Design review: an antibody Fv against a DUF1203 domain-containing protein from Hirschia

The target is a DUF1203 domain-containing protein from Hirschia, and the sequence used here may be one domain of it.

Target sequence: MSFQFHALSPEPFKHLFSLSDEDLMAHKAVRRKATSYPGAPCRVSLEDAVQGEEVILVQHAHLPVNSPYASSHAIYVRQGVEQAKPDIGEVPQLMRGRLMSVRAFSVNHMMVNADVVVGTELEKSIAQMFSIPQVDYLHMHYAKPGCFAASVTRV

The binder is an antibody Fv, a VH paired with a VL, numbered sequentially along each chain rather than by an antibody scheme.

Starting design: VH: EVKLVESGGGLVKPGGSLKLSCAASGFTFSLYSMSWIRQTPEKRLEWVATIAAYLGRTYYPDSVKGRFTISKDNARNTLYLQMSSLRSGDTALYYCTRLGYIPSNSLVWGQGTTVTVSS VL: DVLMTQTPLSLPVSLGDQASISCRSSQSLVDHFDNIYLEWYLQKPGQSPKLLIYKVSDRASGVPDRFSGSGSGTDFTLKISRVEAEDLGVYYCFQSVTFPFTFGSGTKLEIK

Modelled complex:
């Protein structure tokens, strides 16, 4: 069984970088500087911002469905980056150094399994999750802050 | 009130093509996965296609994979089923359905549109 | 694929009788949180199927309490304590938790 990670498109976020700090507040966003590397993982490039880089922290509805699990969380996005296109079977490198929450969903958008693993164990965890017939897709969250990282589909 | 209205059925020769439509109202269409289910002349119910909300992934049984394409137009609140290479075994009443989740994980059905594949 | 085996295929009854319909799945319909995704639908003559029972035993809105569902794992039963004329039609069990979604073959409840 193989899998593919999916980064977010940059398009919904492009306009935020031209806004004033006051206008960002109206969009539930804030401008921040990455104070460390790694430390500000972008959901578009699936790479950490470099130290000193300006990023946007913005509320994102990462599961916009009719389900009790419909949810939003704050995410980092970098300016001017292209959407990452991970290969089949590729785990993004930025996740390998982090504790990851793996959340498995049915086609009806109900959570049917979950686990927390060190990022170096993600390939094994993903294979185990996709061995379950009811599992349609996975969401990865960064376990410590709880925020959405990426989606994963079986291939 | 949830309402699903199918159209586009008719008589088609084997090998032909047909596109079914389903107009949806009474719910936020973009939030729901949708399916086509057909009822054969023998009264068997067969799942035909699903398109998931959110990621938009599509799913088909082997019997129609490669011949049928499900699609969703969220702006028009319309579900489609493009059928090609039709066979006599595709003769059925085709229902548009909306998928729910637990505790309301149930199908909401339209009235159906008839497809007859006959020479 | 999950095979849904439904018996009997035809169930002739007199009004007021009890009726019992069996459905067996070829694999468990239970998820890792112990939820069971088994539904029953009734298709009355000339109508679309309508939800009768969900989650094995929960009655849909407006469904009379003479309908009851039971079962676990792979074996499920729909019972009607006193059949009425409005109950006549074809009953289907259904699972939608794994592809391909599958129905039982149907049980026609009819007057003998």
């Amino acid at each position: 069984m193989s899998f593919q990670f999916h980064a977010l498109s940059p398009e919904p976020f492009k306009h935020l970088f031209s806004l004033s700090d006051e206008d960002l507040m109206a969009h539930k966003a804030v401008r921040r500087k990455a104070t460390s590397y790694p430390g500000a993982p972008c959901r578009v490039s699936l790479e950490d911002a470099v130290q000193g880089e300006e990023v946007i922290l913005v509320q994102h509805a990462h599961l916009p469905v009719n389900s009790p699990y419909a949810s939003s969380h704050a995410i980092y996005v970098r300016q001017g980056v292209e959407q990452a296109k991970p290969d089949i079977g590729e785990v993004p490198q930025l996740m390998r150094g982090r504790l990851m929450s793996v959340r498995a969903f049915s086609v009806n958008h109900m959570m049917v399994n979950a686990d927390v693993v060190v990022g170096t164990e993600l390939e094994k965890s993903i294979a185990q999750m996709f061995s379950i017939p009811q599992v349609d897709y996975l969401h990865m969250h960064y376990a410590k802050p709880g925020c959405f990282a990426a989606s994963v589909t079986r291939v | 009130e949830v309402k699903l209205v199918e159209s586009g059925g008719g008589l088609v020769k084997p090998g032909g093509s047909l596109k079914l439509s389903c107009a949806a109202s009474g719910f936020t269409f973009s939030l729901y996965s949708m399916s086509w289910i057909r009822q054969t002349p023998e009264k068997r119910l067969e799942w035909v296609a699903t398109i998931a909300a959110y990621l938009g992934r599509t799913y088909y049984p082997d019997s129609v994979k490669g011949r049928f394409t499900i699609s969703k137009d969220n702006a028009r609140n319309t579900l489609y089923l493009q059928m090609s290479s039709l066979r006599s075994g595709d003769t059925a009443l085709y229902y548009c359905t909306r998928l729910g989740y637990i505790p309301s994980n149930s199908l909401v059905w339209g009235q159906g549109t008839t497809v007859t594949v006959s020479s | 694929d999950v095979l849904m085996t439904q018996t009997p295929l035809s169930l002739p009854v007199s009004l007021g009788d009890q009726a019992s319909i069996s459905c067996r799945s070829s694999q468990s319909l239970v998820d890792h949180f112990d939820n069971i995704y088994l539904e029953w639908y009734l298709q009355k003559p000339g109508q679309s199927p309508k939800l009768l029972i969900y989650k094995v035993s929960d009655r849909a809105s407006g469904v009379p309490d003479r309908f009851s569902g039971s079962g676990s794992g792979t074996d499920f039963t729909l019972k009607i304590s006193r059949v009425e004329a409005e109950d006549l039609g074809v009953y289907y069990c259904f699972q939608s938790v794994t592809f391909p979604f599958t129905f039982g073959s149907g049980t026609k409840l009819e007057i003998k």

In the starting design both chains share one continuous site made of strands and loops. VH covers the target's H62 to P68 stretch and the strand residues Y137, H139 and T153. L31 packs against V65 and N66 and pairs backbone to backbone with N66. Y54 reaches furthest, touching L63, P64, V65, Y137 and H139, with hydrogen bonds to H139 and to the backbone of H62. Y101 lies over N66, S67, P68 and M110. VL sits on the other side: D31, H32 and F33 meet the target's M111 to N113, while V97, T98, F99 and F101 line up along V107, P133 and Q134.

Every structure and every verdict below comes from a computer model's estimate, not from a laboratory measurement, so whether any of these designs binds is unknown. Each mutant is built on the incumbent, the best design up to that point.

The first mutant carries one substitution, T98->S in VL, and its predicted binding is essentially unchanged, so the starting design remains the incumbent. T98 packs against the target's P133 and hydrogen-bonds to its backbone; S98 keeps the packing but loses that bond. Serine is merely threonine without a methyl group, so a small effect is unsurprising, though the lost bond might have been expected to cost something.

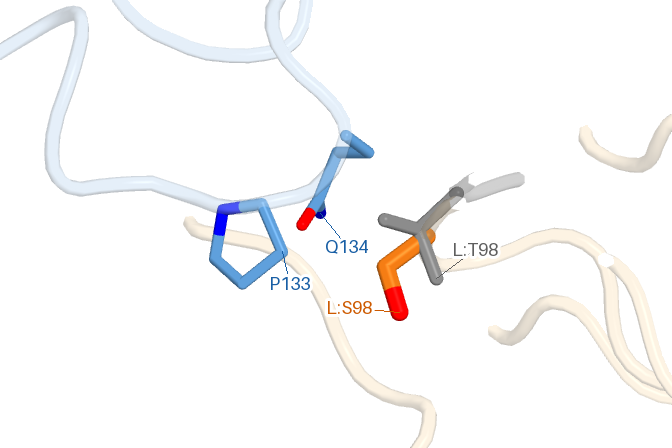
VL T98->S beside the target's P133 and Q134, with the old side chain in gray, the new one in orange and the target in blue. In every panel, a dashed line is a polar contact in that particular model; only those that persist from model to model count as bonds in the text.

The next mutant pairs L31->P with Y101->H, both in VH, and is predicted to impair binding; the incumbent stays. L31 had supplied packing on V65 and N66 plus the backbone pairing with N66, and Y101 had covered N66, S67, P68 and M110. The model does not place either new residue reliably, so their contacts cannot be compared. Proline is rigid and has no backbone N-H, which may disturb a loop that relies on backbone pairing, but the two substitutions cannot be separated.

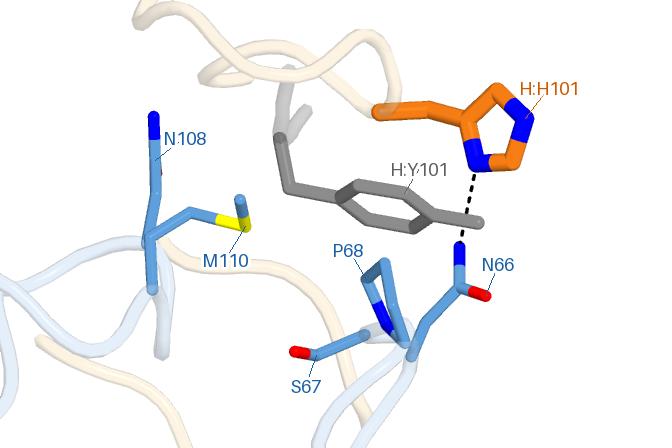
VH Y101->H near the target's N66, S67, P68, N108 and M110.

In VH, L31->I and Y54->H are made together. This mutant outperforms the starting design in silico and becomes the incumbent. I31 keeps the contacts of L31, including the backbone pairing with N66, and adds P64. H54 keeps L63, Y137 and the hydrogen bond to H139, but gives up P64, V65 and the bond to the backbone of H62. Nearby, L55 gains S151 and R57 loses its bond to the backbone of R154. On balance contacts are lost at position 54, so the contact picture does not explain the predicted gain, nor does it show which substitution matters more.

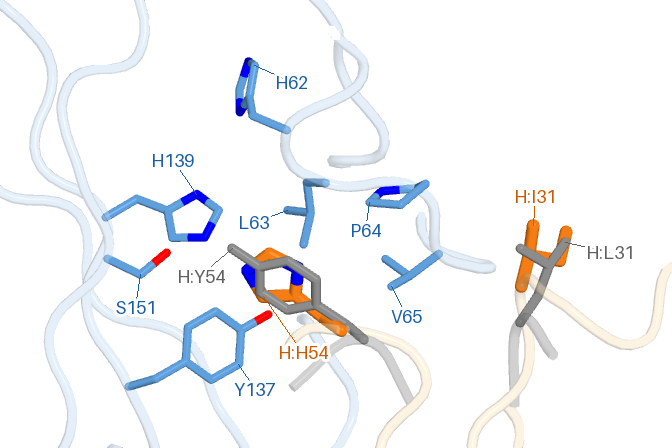
VH Y54->H and L31->I near the target's H62, L63, P64, V65, Y137, H139 and S151.

S33->D in VH is combined with H32->N in VL, and the modelled interaction gets stronger; this mutant is the new incumbent. S33 already hydrogen-bonds to the target's H109, and D33 keeps that bond while also packing against the ring. An acidic side chain is a sensible partner for a histidine, which can carry positive charge, and that may contribute. In VL, H32 had rested on N113, whereas N32 makes only marginal contact with V112 and Q134. Y37 now reaches N108, while V97 lets go of Q134.

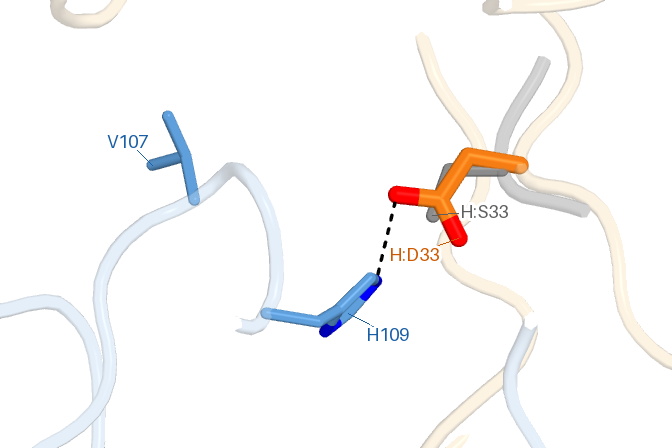
VH S33->D near the target's V107 and H109.

Two VH substitutions follow, H54->Y and I102->T, and the mutant is inferior by the score, leaving the incumbent in place. Y54 regains the bond to the backbone of H62 and the packing on P64 and V65, and still holds H139. I102, however, had packed against the target's S67, N108 and M110, and T102 holds no lasting contact there. Threonine is smaller and more polar than isoleucine, so lost greasy packing is a plausible part of the cost; the return of tyrosine at 54 may be another.

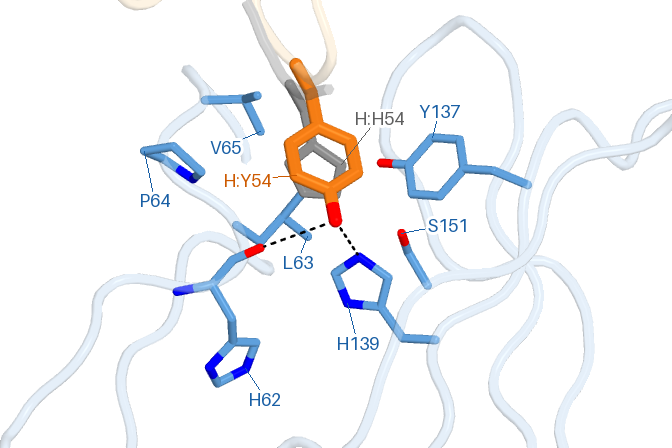
VH H54->Y near the target's H62, L63, P64, V65, Y137, H139 and S151.

The following mutant joins G100->I in VH to S96->N in VL. It underperforms in silico, and the incumbent is kept. Position 100 only grazes the target's N66 with either residue, and position 96 keeps its backbone hydrogen bond to N108 with either residue. The listed loss lies elsewhere: N105 in VH no longer hydrogen-bonds to N108. Isoleucine adds bulk at 100 without adding contact, which may strain the loop, but the contacts alone do not settle the matter.

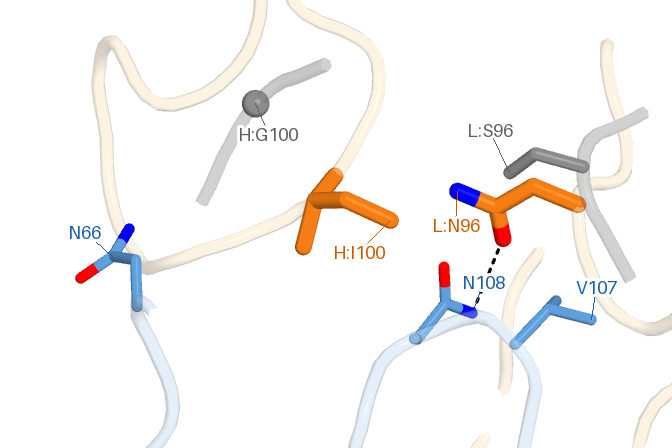
VL S96->N and VH G100->I near the target's N66, V107 and N108.

F33->N in VL is tested alone, and it is predicted to improve binding, making this mutant the incumbent. F33 had packed its ring against M111 and V112. N33 drops that packing and instead hydrogen-bonds through its side chain to the backbone of M111. N32 next door also gains a backbone hydrogen bond to Q134. Because nothing else changes, the predicted gain belongs to this substitution; a likely reason is that a polar amide suits exposed target backbone better than an aromatic ring does.

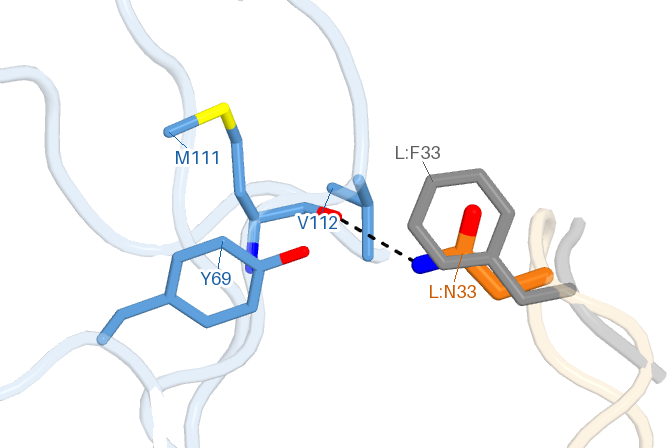
VL F33->N near the target's Y69, M111 and V112.

With A52->S in VH and V97->L in VL, predicted binding is boosted again, and the mutant takes over as the incumbent. Neither new side chain has an obvious new hold: S52 only brushes H109, where A52 had no lasting contact, and L97 brushes V107 and N108 much as V97 did. Around them, L55 in VH moves its packing from S151 to H6, and H54 loses L63. These small exchanges do not account for the gain, and the credit stays shared.

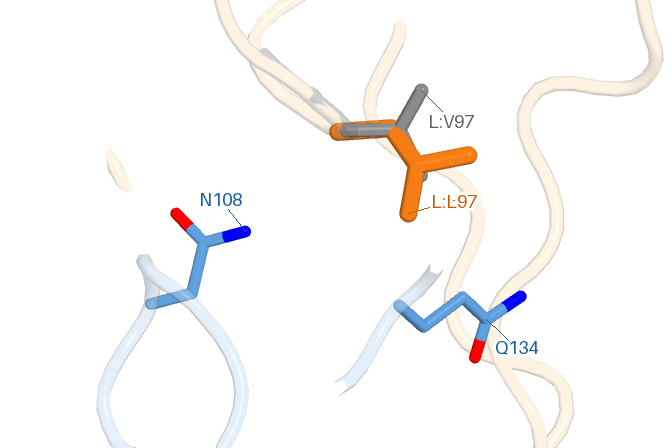
VL V97->L near the target's N108 and Q134.

S30->G in VH and F101->M in VL together leave predicted binding about level, so the incumbent is retained. Residue 30 only skims the target's P64, whether serine or glycine. F101 has slight contact with V107, and M101 has none that lasts. Both positions contribute little in this incumbent, which fits the flat result.

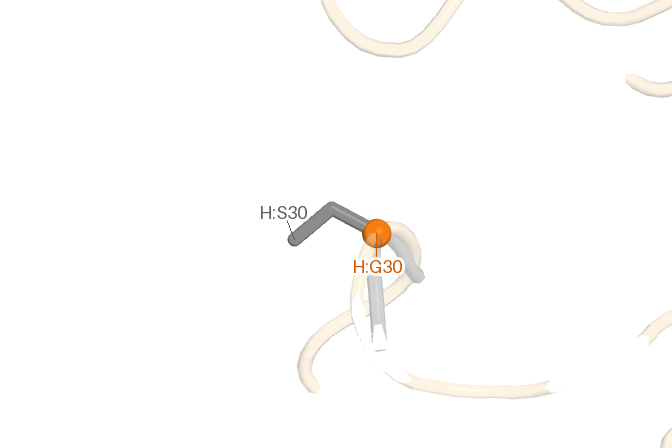
VH S30->G, where no target residue is close enough to be drawn.

The next pair, D33->L and G100->R, both in VH, is predicted to diminish binding by a large margin; the incumbent stands. D33 had bonded to and packed against H109, while L33 only brushes V107, N108 and H109. G100 had formed a backbone hydrogen bond to N66, and R100 merely grazes that residue. VL also loses the V30 backbone bond to Q134 and the Y37 contact with N108, although H54 and L55 in VH pick up some packing. Leucine cannot replace the charge or the hydrogen bond of aspartate, a probable part of the damage, but arginine at 100 may share the blame.

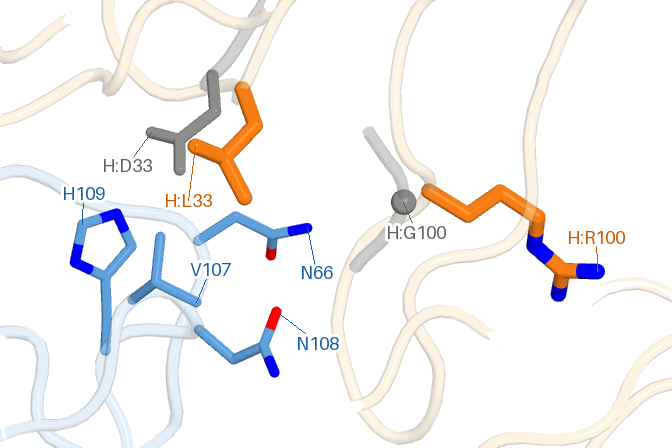
VH D33->L and G100->R near the target's N66, V107, N108 and H109.

N105->G in VH comes with T98->L in VL, and this mutant is superior by the score, becoming the incumbent. N105 had hydrogen-bonded to the target's N108, and G105 makes no lasting contact. T98 had no steady contact in this incumbent, whereas L98 packs against P133, and neighboring L97 now packs against Q134. Leucine's larger nonpolar surface suits a proline, so the VL side may be outweighing the lost bond, though the pair was not split.

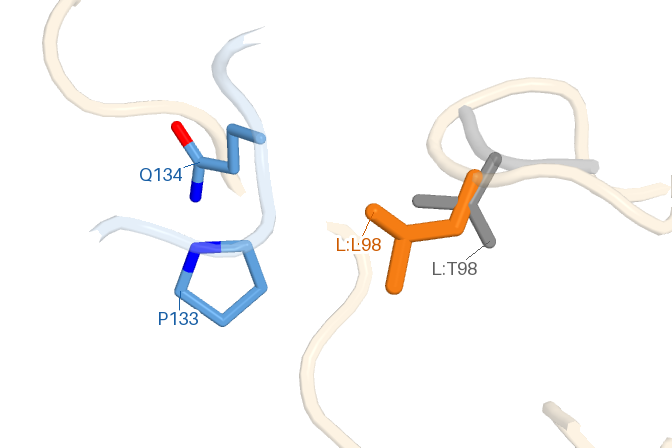
VL T98->L near the target's P133 and Q134.

H54->Y in VH is now paired with F99->L in VL, and the modelled interaction gets weaker, so the incumbent holds. Y54 keeps Y137 and the bond to H139 and adds L63; L99 packs against V107 just as F99 did. S52 gains a hydrogen bond to H109, and R57 trades its packing on T153 for a salt bridge with D136. Against that, L55 leaves H6 and V30 in VL loses its backbone bond to Q134. The direct contacts look no poorer, so they do not explain the predicted loss.

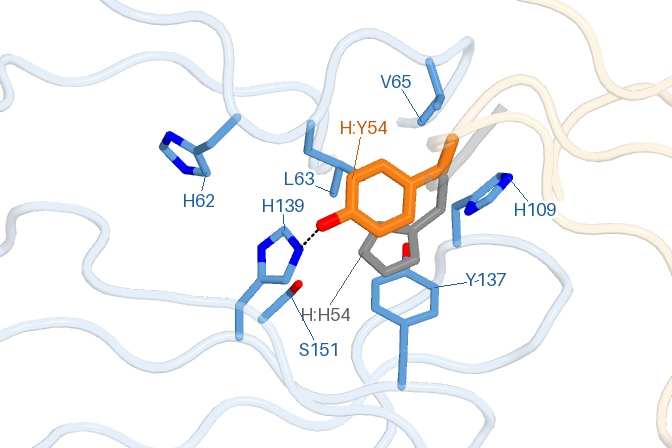
VH H54->Y near the target's H62, L63, V65, H109, Y137, H139 and S151.

Y101->T in VH and N32->V in VL give a mutant that ranks level with the incumbent, which is unchanged. Y101 had packed against S67 and P68; T101 instead hydrogen-bonds to the backbone of N66. V32 keeps the packing on V112 and the backbone bond to Q134, but loses the side-chain bond that N32 made to the backbone of V112. Gains and losses may roughly cancel.

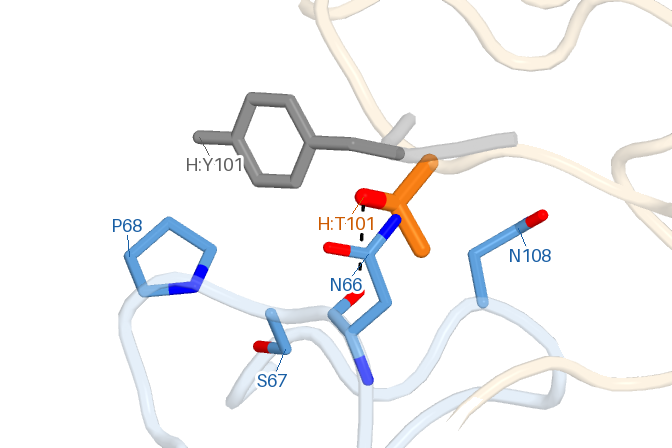
VH Y101->T near the target's N66, S67, P68 and N108.

Y101->N in VH with N32->L in VL likewise brings no clear predicted change, and the incumbent stays. N101 packs against N66 rather than S67 and P68. L32, like valine, retains V112 and the backbone bond to Q134 without the side-chain bond. Some packing survives at both positions, which may be why the result is flat.

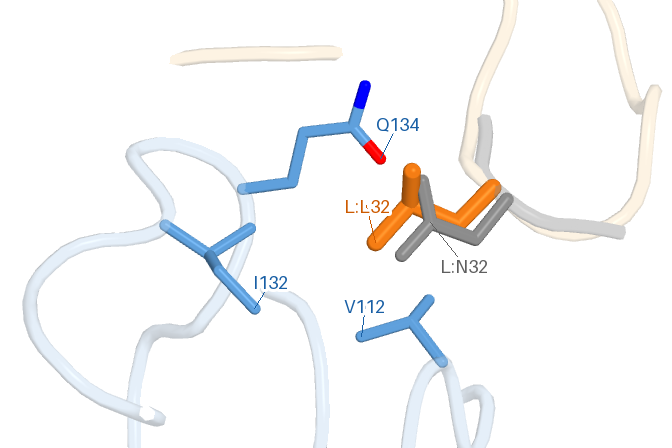
VL N32->L near the target's V112, I132 and Q134.

The best design overall is therefore the mutant that introduced N105->G and T98->L. Relative to the start it carries L31->I, S33->D, A52->S, Y54->H and N105->G in VH, and H32->N, F33->N, V97->L and T98->L in VL. It is predicted to bind far better than the starting design, and its modelled interface is confident.

Final design: VH: EVKLVESGGGLVKPGGSLKLSCAASGFTFSIYDMSWIRQTPEKRLEWVATISAHLGRTYYPDSVKGRFTISKDNARNTLYLQMSSLRSGDTALYYCTRLGYIPSGSLVWGQGTTVTVSS VL: DVLMTQTPLSLPVSLGDQASISCRSSQSLVDNNDNIYLEWYLQKPGQSPKLLIYKVSDRASGVPDRFSGSGSGTDFTLKISRVEAEDLGVYYCFQSLLFPFTFGSGTKLEIK

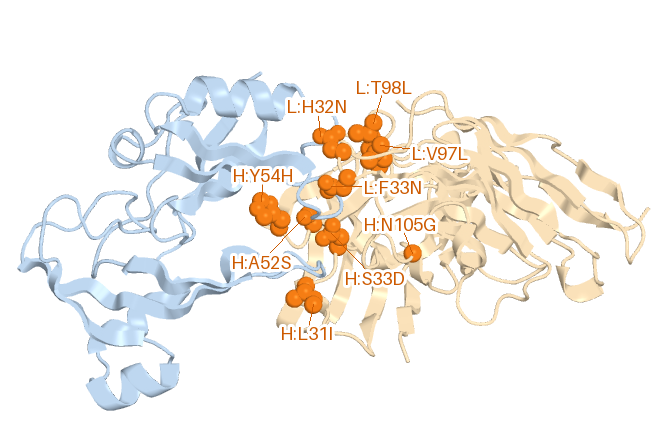
The whole final complex, with the target in pale blue, the binder in pale orange and the side chains that differ from the start as orange spheres.

For this target, the predictions favor a VH that places a compact nonpolar residue at 31, where isoleucine packs on P64, V65 and N66 and keeps the backbone pairing with N66; proline there appears in a losing pair. They favor aspartate at 33, facing H109, over serine or leucine, and histidine at 54, bonded to H139, over tyrosine. Those comparisons always involved a second substitution, so they are strong hints rather than proofs, and tyrosine's extra contacts are a warning against judging by contact number. Keeping isoleucine at 102 and glycine at 100 is prudent, since every replacement tried sits in a weaker pair. Position 101 looks tolerant of threonine and asparagine, while histidine remains doubtful.

In VL, the clearest lesson is asparagine at 33, which was tested alone: the predictions favor a polar side chain bonded to the backbone of M111 over a phenylalanine. Position 32 seems to accept asparagine, valine or leucine beside V112. Leucine at 98 suits P133 and probably helps, whereas serine changed little in the starting design. Leucine at 97 can rest on Q134, and F99 against V107 is worth keeping until leucine is tested there by itself. Above all, avoid giving up the H109 partner at VH 33 while crowding VH 100, the combination with the largest predicted loss.